The target is a PaaI family thioesterase from a Dehalococcoidia bacterium, and the sequence used here may be just one domain of the protein. The site is a sheet surface that mixes greasy side chains with polar and charged ones, bordered by loops and a short stretch of helix.

Target sequence: MSTRIMVLVSVSPETIARWQEAFRGTMMELVGFTIVSASKQLVLAEVPFKPELRQVTGLFHAGVLLTLADTAATTLANLHTPSSPEEFDPARFPLTVQLNANFIRNSETTRLVAESVPVHVGRRTIVVRTDVRDAGGRLLATVTNTLVPASDSGSNPTR

The starting design is an 89-residue minibinder: ISPRNLRIAEDLAGRDGSRWSEEDRRAALRVALELNDDIRRLLAELEEDPDGEDARRRRERLERYSRILNRVPERIAEAALADLAAASQ

Predicted complex (target, then binder):
């Protein structure tokens, strides 16, 4: 029987800044992905508008919305693993095995914001819902990720 | 962030996000983004000048903004989860 009171706190700005350093040289840097706030209850993340992120029509490429949502969802899912946020280890991130998106609107002239929340947290699967919005709060897409642990605890449990 | 927007952020942080109006939700996103922009700026300034004459003031502001930014996203999560629960009816 556990006697501890669980205290849910957001990840510190200093730790988030260290995570941002790990994005250098990746697609996350390319699109300008940044984490605004991270906790087990919510990841809030953003991507700025850059001309390079347009599709030929001038709208944001749908892949940018997906990159934002997938990275935010993976960040949230990782906070539900036993790993410490300060020990940020991308090799141990839960892996997306299914991603389902509904694109509702697109906007070429505003930063994009992702709001990721947990739908289900189990031992074998994590399900995350992400809403992608413009800076004014208008819904652009809904995305659902199903994620599984990166390593099987039965094959190499070194936690 | 302006004093007015900071007061808005504190008010939103103190209320259940599932009870927010649409205007509250838009404002919450706006103030969270402004706080984050300021926090990132403050972190960069402290990295470049950690012992300068303004460092104490910057650390105090960083601590205050971080405390508020910790609370507002929790309320955003409440609103998002309430929307999700309503849609599953």
């Amino acid at each position: 029987m556990s006697t501890r009171i669980m205290v849910l706190v957001s990840v510190s700005p200093e730790t988030i800044a260290r995570w941002q350093e790990a994005f250098r040289g990746t697609m996350m840097e390319l699109v300008g992905f940044t984490i605004v706030s991270a906790s087990k209850q919510l990841v809030l993340a953003e991507v700025p508008f850059k001309p390079e992120l347009r599709q030929v029509t001038g709208l944001f490429h749908a892949g940018v919305l997906l990159t934002l949502a997938d990275t935010a969802a993976t960040t949230l899912a990782n906070l539900h693993t036993p790993s410490s946020p300060e020990e940020f280890d991308p090799a141990r991130f839960p892996l997306t095995v299914q991603l389902n998106a509904n694109f509702i609107r697109n906007s070429e002239t505003t930063r994009l914001v992702a709001e990721s929340v947990p739908v289900h947290v189990g031992r074998r699967t994590i399900v995350v819902r992400t809403d992608v919005r413009d800076a004014g709060g208008r819904l652009l897409a809904t995305v659902t990720n199903t994620l599984v642990p990166a390593s099987d605890s039965g094959s190499n449990p070194t936690r | 962030i302006s004093p007015r927007n900071l007061r808005i952020a504190e008010d939103l942080a103190g209320r259940d996000g599932s009870r927010w109006s649409e205007e509250d939700r838009r404002a919450a996103l706006r103030v969270a983004l402004e706080l984050n922009d300021d926090i990132r700026r403050l972190l960069a300034e402290l990295e470049e000048d950690p012992d300068g004459e303004d460092a104490r003031r910057r650390r105090e502001r960083l601590e205050r903004y971080s405390r508020i930014l910790n609370r507002v996203p929790e309320r955003i999560a409440e609103a998002a989860l309430a929307d999700l629960a309503a849609a599953s009816q």

Its second and third helices lie across the site. The target offers V36, L42, L44, V113 and V117 as hydrophobic surface, with S37, S39, E46 and R111 nearby and P13 on the bordering helix. All structures and binding effects here come from computer prediction, with nothing measured at the bench. Each design adds binder mutations to the working design, the best one so far, and is compared with it.

The binder's L33, on helix 2, rests against the target's R111 and V113. Does L33F hurt or help? It hurts predicted binding badly, and the model can no longer place the binder with confidence. Phenylalanine is just as greasy as leucine, so its larger, rigid ring is probably the problem.

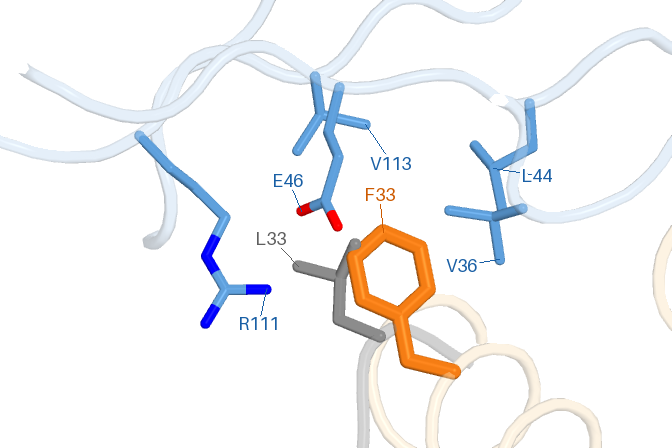
L33F beside the target's V36, R111 and V113, with the old side chain gray, the new one orange and target residues blue. The close-ups each come from a single predicted structure, whose polar contacts are dashed; some don't hold up in repeat predictions, and the text doesn't count them.

A32, on the same helix, only grazes the target's V36 and L44. What is A32S likely to do to binding? Likely nothing. Serine keeps the same faint contact, and this design seems to accommodate its hydroxyl.

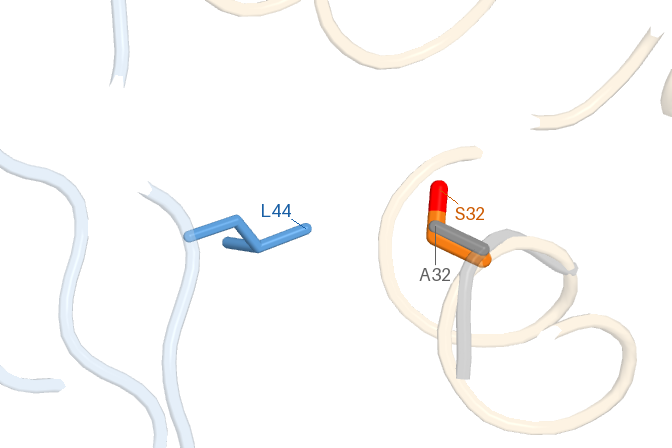
A32S and the target's L44.

The binder's R26 leans on G136 in a target loop. After R26N, does predicted binding go down? No, it stays about level. Asparagine reaches the same glycine, suggesting that arginine's length and charge add little here.

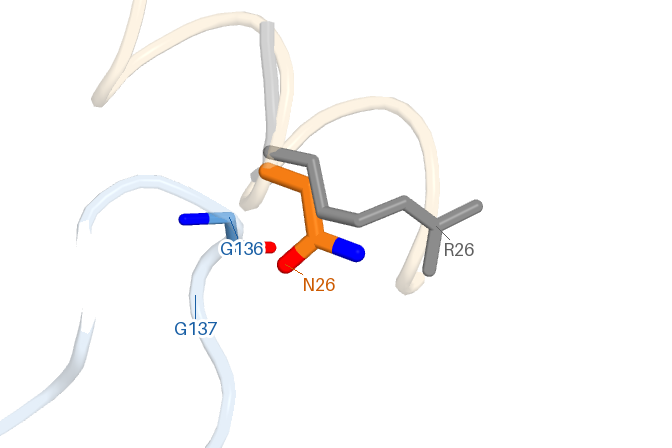
R26N near the target's G136 and G137.

Back at A32, with its light touch on the target's V36 and L44, does A32F help or hurt? It hurts in the prediction, which yields no reliable binding arrangement. A weak contact need not mean spare room, and a ring may be more than this gap can hold.

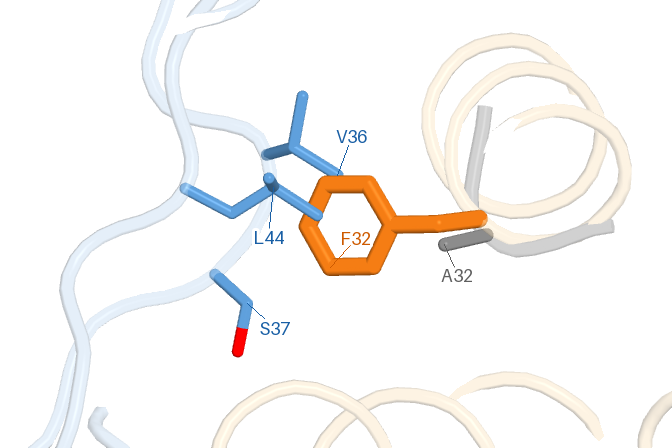
A32F laid onto the earlier design's pose, with the target's V36, S37 and L44.

On helix 3, L69 just brushes the target's V36 and S37. What should we expect from L69R? Little change in computed binding. Arginine reaches over to the target's P13 and hydrogen bonds to the backbone of its V11. The cost of pinning down a flexible, charged side chain may cancel that gain.

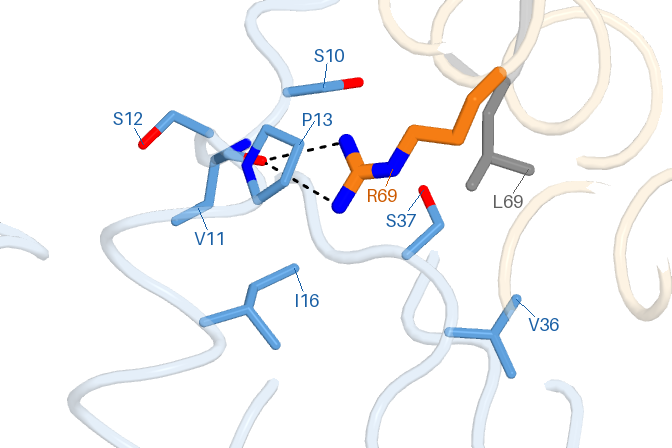
L69R with the target's V11, P13, V36 and S37.

Does modelled binding drop with A32V, another replacement for the alanine skimming the target's V36 and L44? No, it holds steady. Valine makes equally little contact, and although the binder's N70 gains a hydrogen bond to the target's S10, there is no clear benefit.

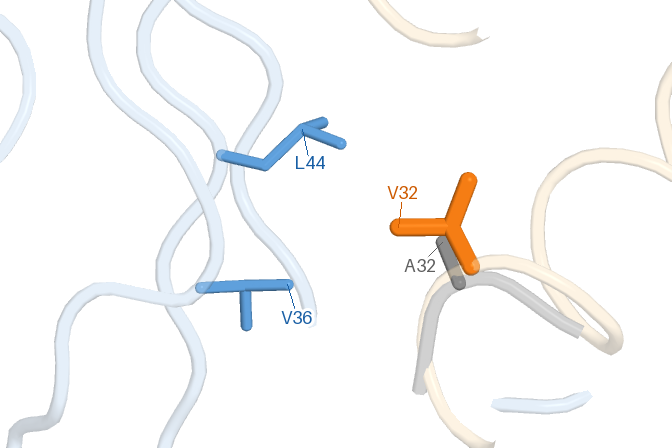
A32V beside the target's V36 and L44.

The binder's R26 touches the target's G136, and its A77, on helix 3, touches the target's Q41. Does R26M/A77S hurt or help? It hurts predicted binding. Both new residues keep the old partners, so the contacts don't explain the loss, and neither mutation can be singled out.

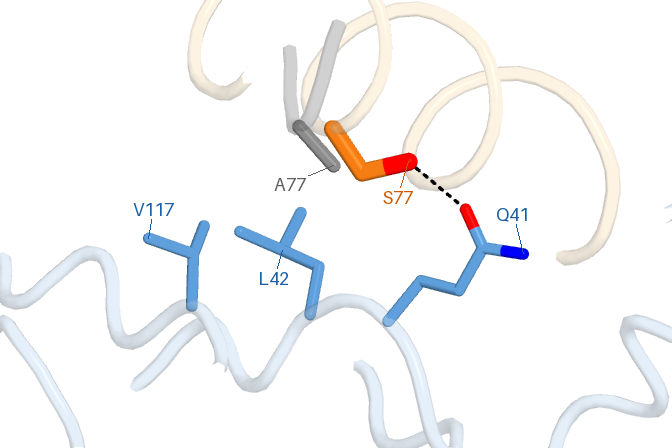
A77S with the target's Q41, L42 and V117.

What is L69F likely to do, given how lightly the leucine meets the target's V36 and S37? Likely enhance binding. The ring settles against V36, and that firmer contact apparently outweighs some losses: the binder's R26 leaves the target's G136, and its I39 and L43 leave the target's P13. L69F joins the working design.

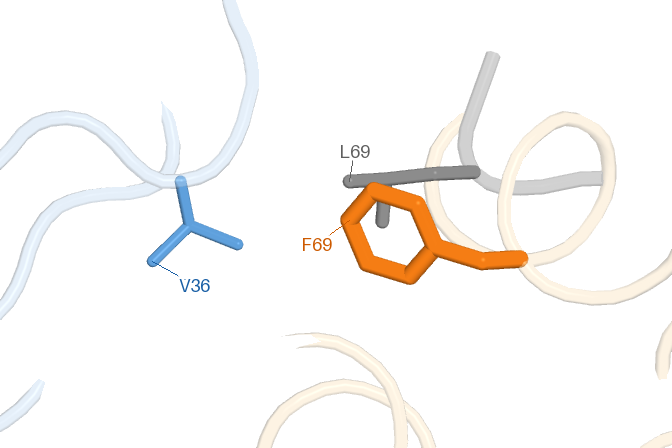
L69F and the target's V36.

R19 sits in a binder loop and has no lasting contact with the target. Does R19K lower predicted binding? No, it stays about the same. Lysine keeps the positive charge and finds no steady partner either.

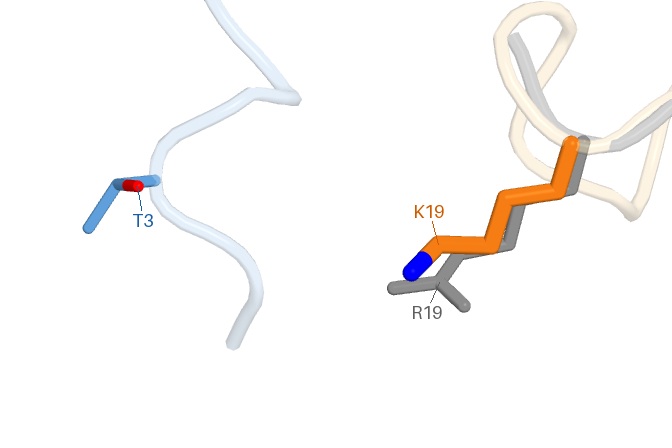
R19K with the target's T3.

L29, on helix 2, lies against the target's V113 and R133. Is L29D a help or a hindrance? A severe hindrance in the model, which finds no convincing way to seat the binder. A nearby arginine might seem to invite an acid, but aspartate probably sacrifices hydrophobic packing and forces a charge against the valine.

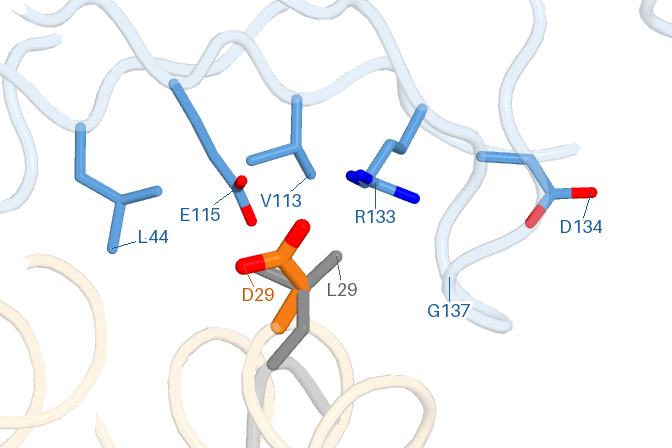
L29D laid onto the earlier design's pose, with the target's L44, V113, E115 and R133.

On helix 3, F69 contacts the target's V36 and E74 contacts its L8. What is F69Y/E74V likely to do to binding? Likely diminish it greatly, leaving the binder's placement uncertain. Tyrosine's hydroxyl could crowd the interface, or valine could unsettle the helix, but this pair cannot separate the two.

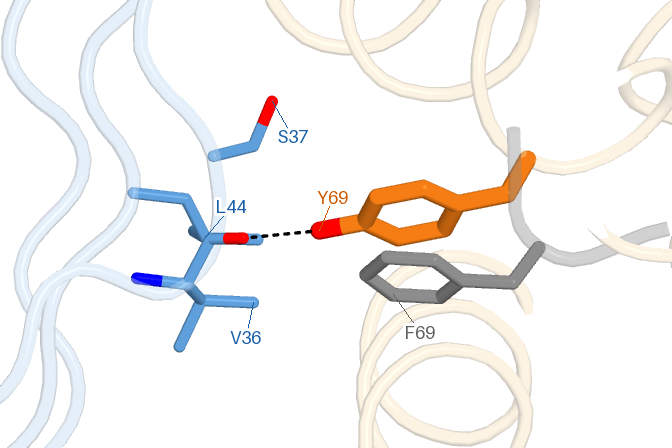
F69Y near the target's V36, S37 and L44.

The binder's N36 and F69 both press on the target's V36. After N36S/F69Y, does predicted binding fall? Yes, steeply, again with no dependable pose. Tyrosine is common to both pairs and so is the natural suspect, though it is never tested alone.

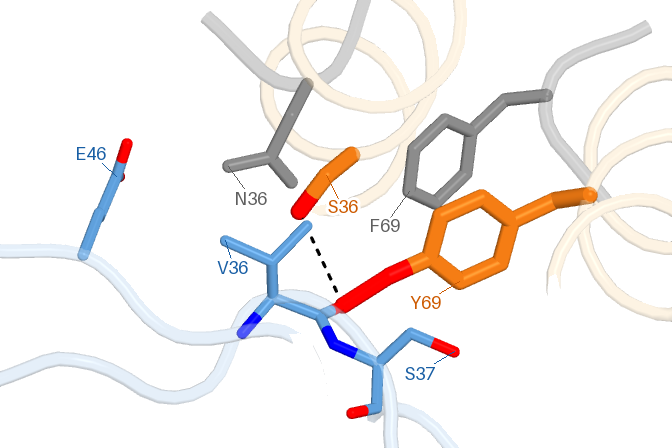
N36S/F69Y with the target's V36, S37 and E46.

P73, within helix 3, sits on the target's S37. Does P73H hurt or help? It helps greatly in the prediction. Histidine hydrogen bonds to the target's S37 and S39 and to the backbone of L42, while nestling against those residues and A38. The binder's F69 also gains contact with the target's S37, and its L84 with the target's R129.

Histidine's ring can both donate and accept hydrogen bonds, which plausibly suits this serine-lined patch. Removing proline also restores a backbone NH and may steady the helix. The working design now carries L69F/P73H.

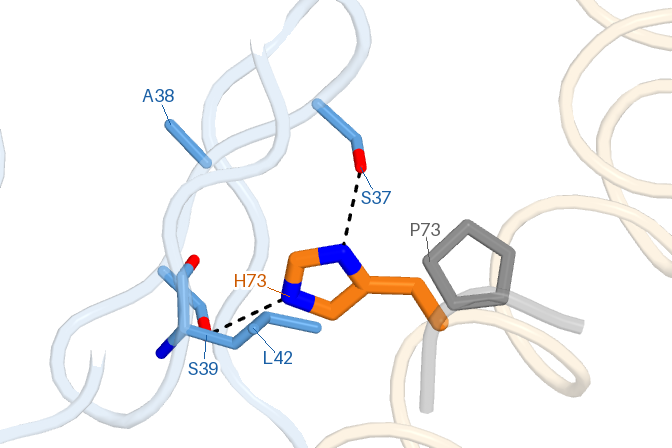
P73H among the target's S37, A38, S39 and L42.

R4, on helix 1, makes no sustained contact with the target. What is the charge reversal R4E likely to do to binding? Likely nothing. Glutamate stays clear too, presumably too far away for its charge to matter.

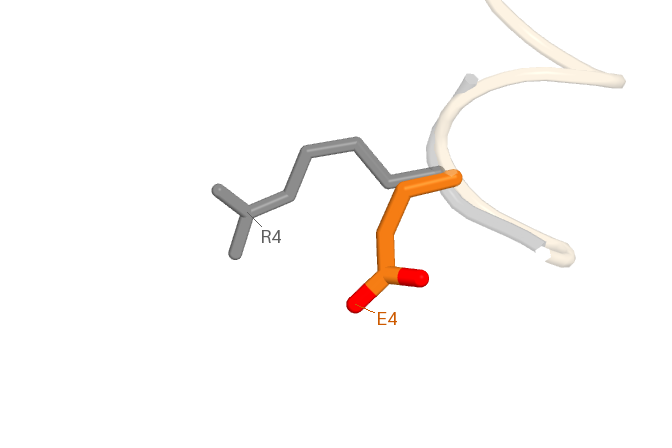
R4E, with no target residue close enough to draw.

The binder's R26 now touches the target's G137, and its N36 still meets the target's V36. Does R26N/N36G weaken modelled binding? No, it is roughly unchanged. Asparagine only skims the target's G136 and G137, and glycine loses hold of V36. Meanwhile the binder's I39 and L43 pick up the target's P13 and E14, respectively, which may compensate.

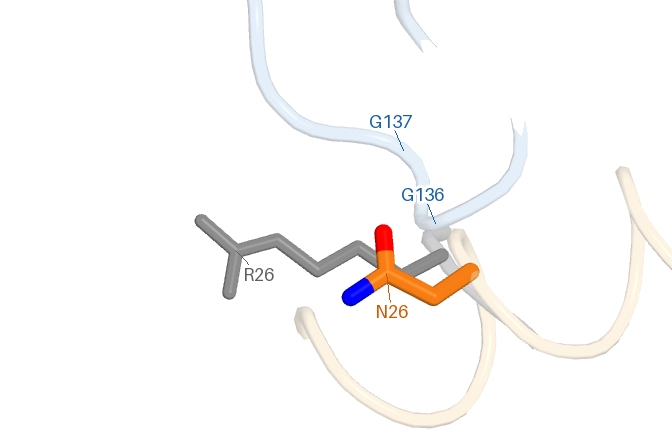
R26N near the target's G136 and G137.

R15 lies in a binder loop with no steady target partner, while F69 rests on the target's V36 and S37. Does R15Q/F69Q hurt or help? It helps predicted binding, and both mutations enter the working design. Q15 stays off the target, and Q69 only grazes its V36. Along helix 2, however, I39, R40 and L43 gain the target's P13, T34 and E14, respectively, while the binder's A77 loses the target's Q41.

Perhaps, with H73 anchoring helix 3, the ring at 69 is dispensable and a more flexible side chain lets helix 2 settle closer. Neither mutation is tested alone, so the credit belongs to the pair.

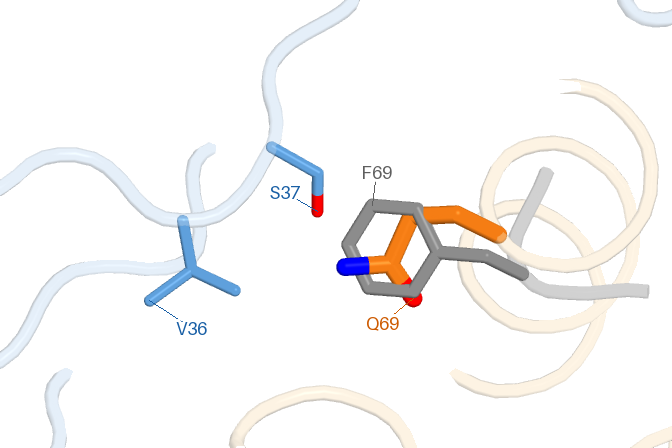
F69Q beside the target's V36 and S37.

A27 is on helix 2 but has no regular contact with the target. What should A27G do to binding? Probably nothing, says the prediction. Glycine makes no steady contact either, and any loosening of the helix seems too small to register.

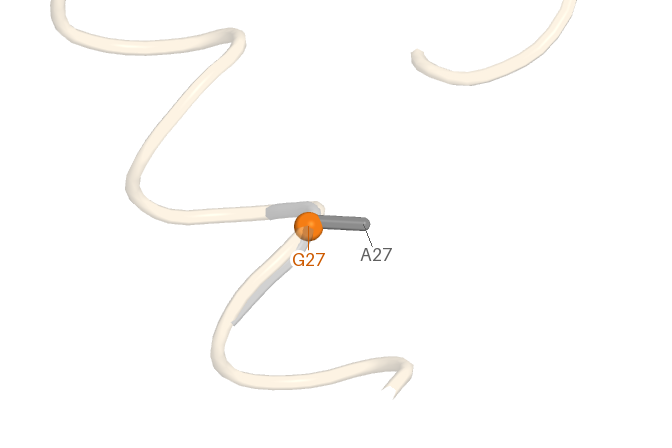
A27G, with no target residue within drawing range.

A32 still only brushes the target's V36 and L44. In the present working design, does A32S bring predicted binding down? Yes, sharply. Serine's own contacts look like alanine's, but the interface shifts around it. The binder's L29 loses the target's L44, and H73 loses both its contact with the target's A38 and its hydrogen bond to S39.

New contacts from the binder's H73, E74 and N70 to the target's L44, V7 and S10, respectively, do not make up for this. The same mutation was neutral earlier, so the likely explanation is that the histidine depends on a precise fit that even a small change can disturb.

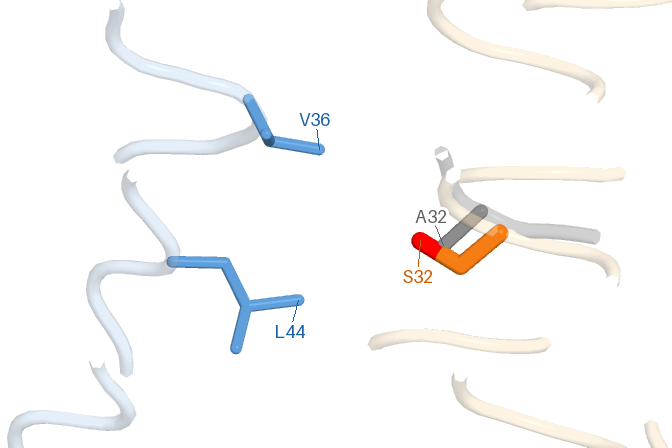
A32S with the target's V36 and L44.

The best design overall carries R15Q/L69Q/P73H relative to the start. It is predicted to bind far better than the starting design, and the model is confident about its interface.

Final sequence: ISPRNLRIAEDLAGQDGSRWSEEDRRAALRVALELNDDIRRLLAELEEDPDGEDARRRRERLERYSRIQNRVHERIAEAALADLAAASQ

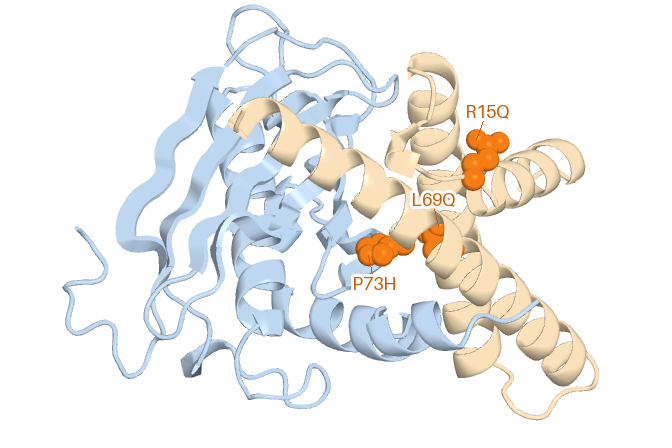
The final complex, with the target pale blue, the binder pale orange and side chains that differ from the start shown as orange spheres.

So what does this target want from a binder? The predictions favor a polar anchor flanked by hydrophobic packing. The anchor is histidine at binder position 73, hydrogen bonded to the target's S37, S39 and L42 backbone. On helix 2, the favored residues are leucine at 29, against the target's L44 and V113, and leucine at 33, against its V36, E46, R111 and V113. Aspartate at 29 and phenylalanine at 33 are both best avoided.

Other binder contacts extend the modelled interface, mostly without being tested individually. I76 and A77 cover the target's L42, L81 its V117, and L84 its V119. I39 and L43 meet the target's P13, R40 hydrogen bonds to its T34, and R25 forms a salt bridge with its E115. Like charges remain close in places, with the binder's D37 near the target's E46 and R25 near its R133.

At binder position 32 the predictions favor keeping alanine, since phenylalanine hurts, valine adds nothing and serine is costly in the refined interface. Position 69 depends on context: phenylalanine helps before H73 arrives, glutamine does better afterward in combination with Q15, and tyrosine is suspect. The changes tried at 4, 19 and 27, and asparagine at 26, make little computed difference. Above all, the predictions favor keeping the leucines' fit and the histidine's hydrogen bonds intact, and rechecking even a mild mutation whenever the interface around it changes.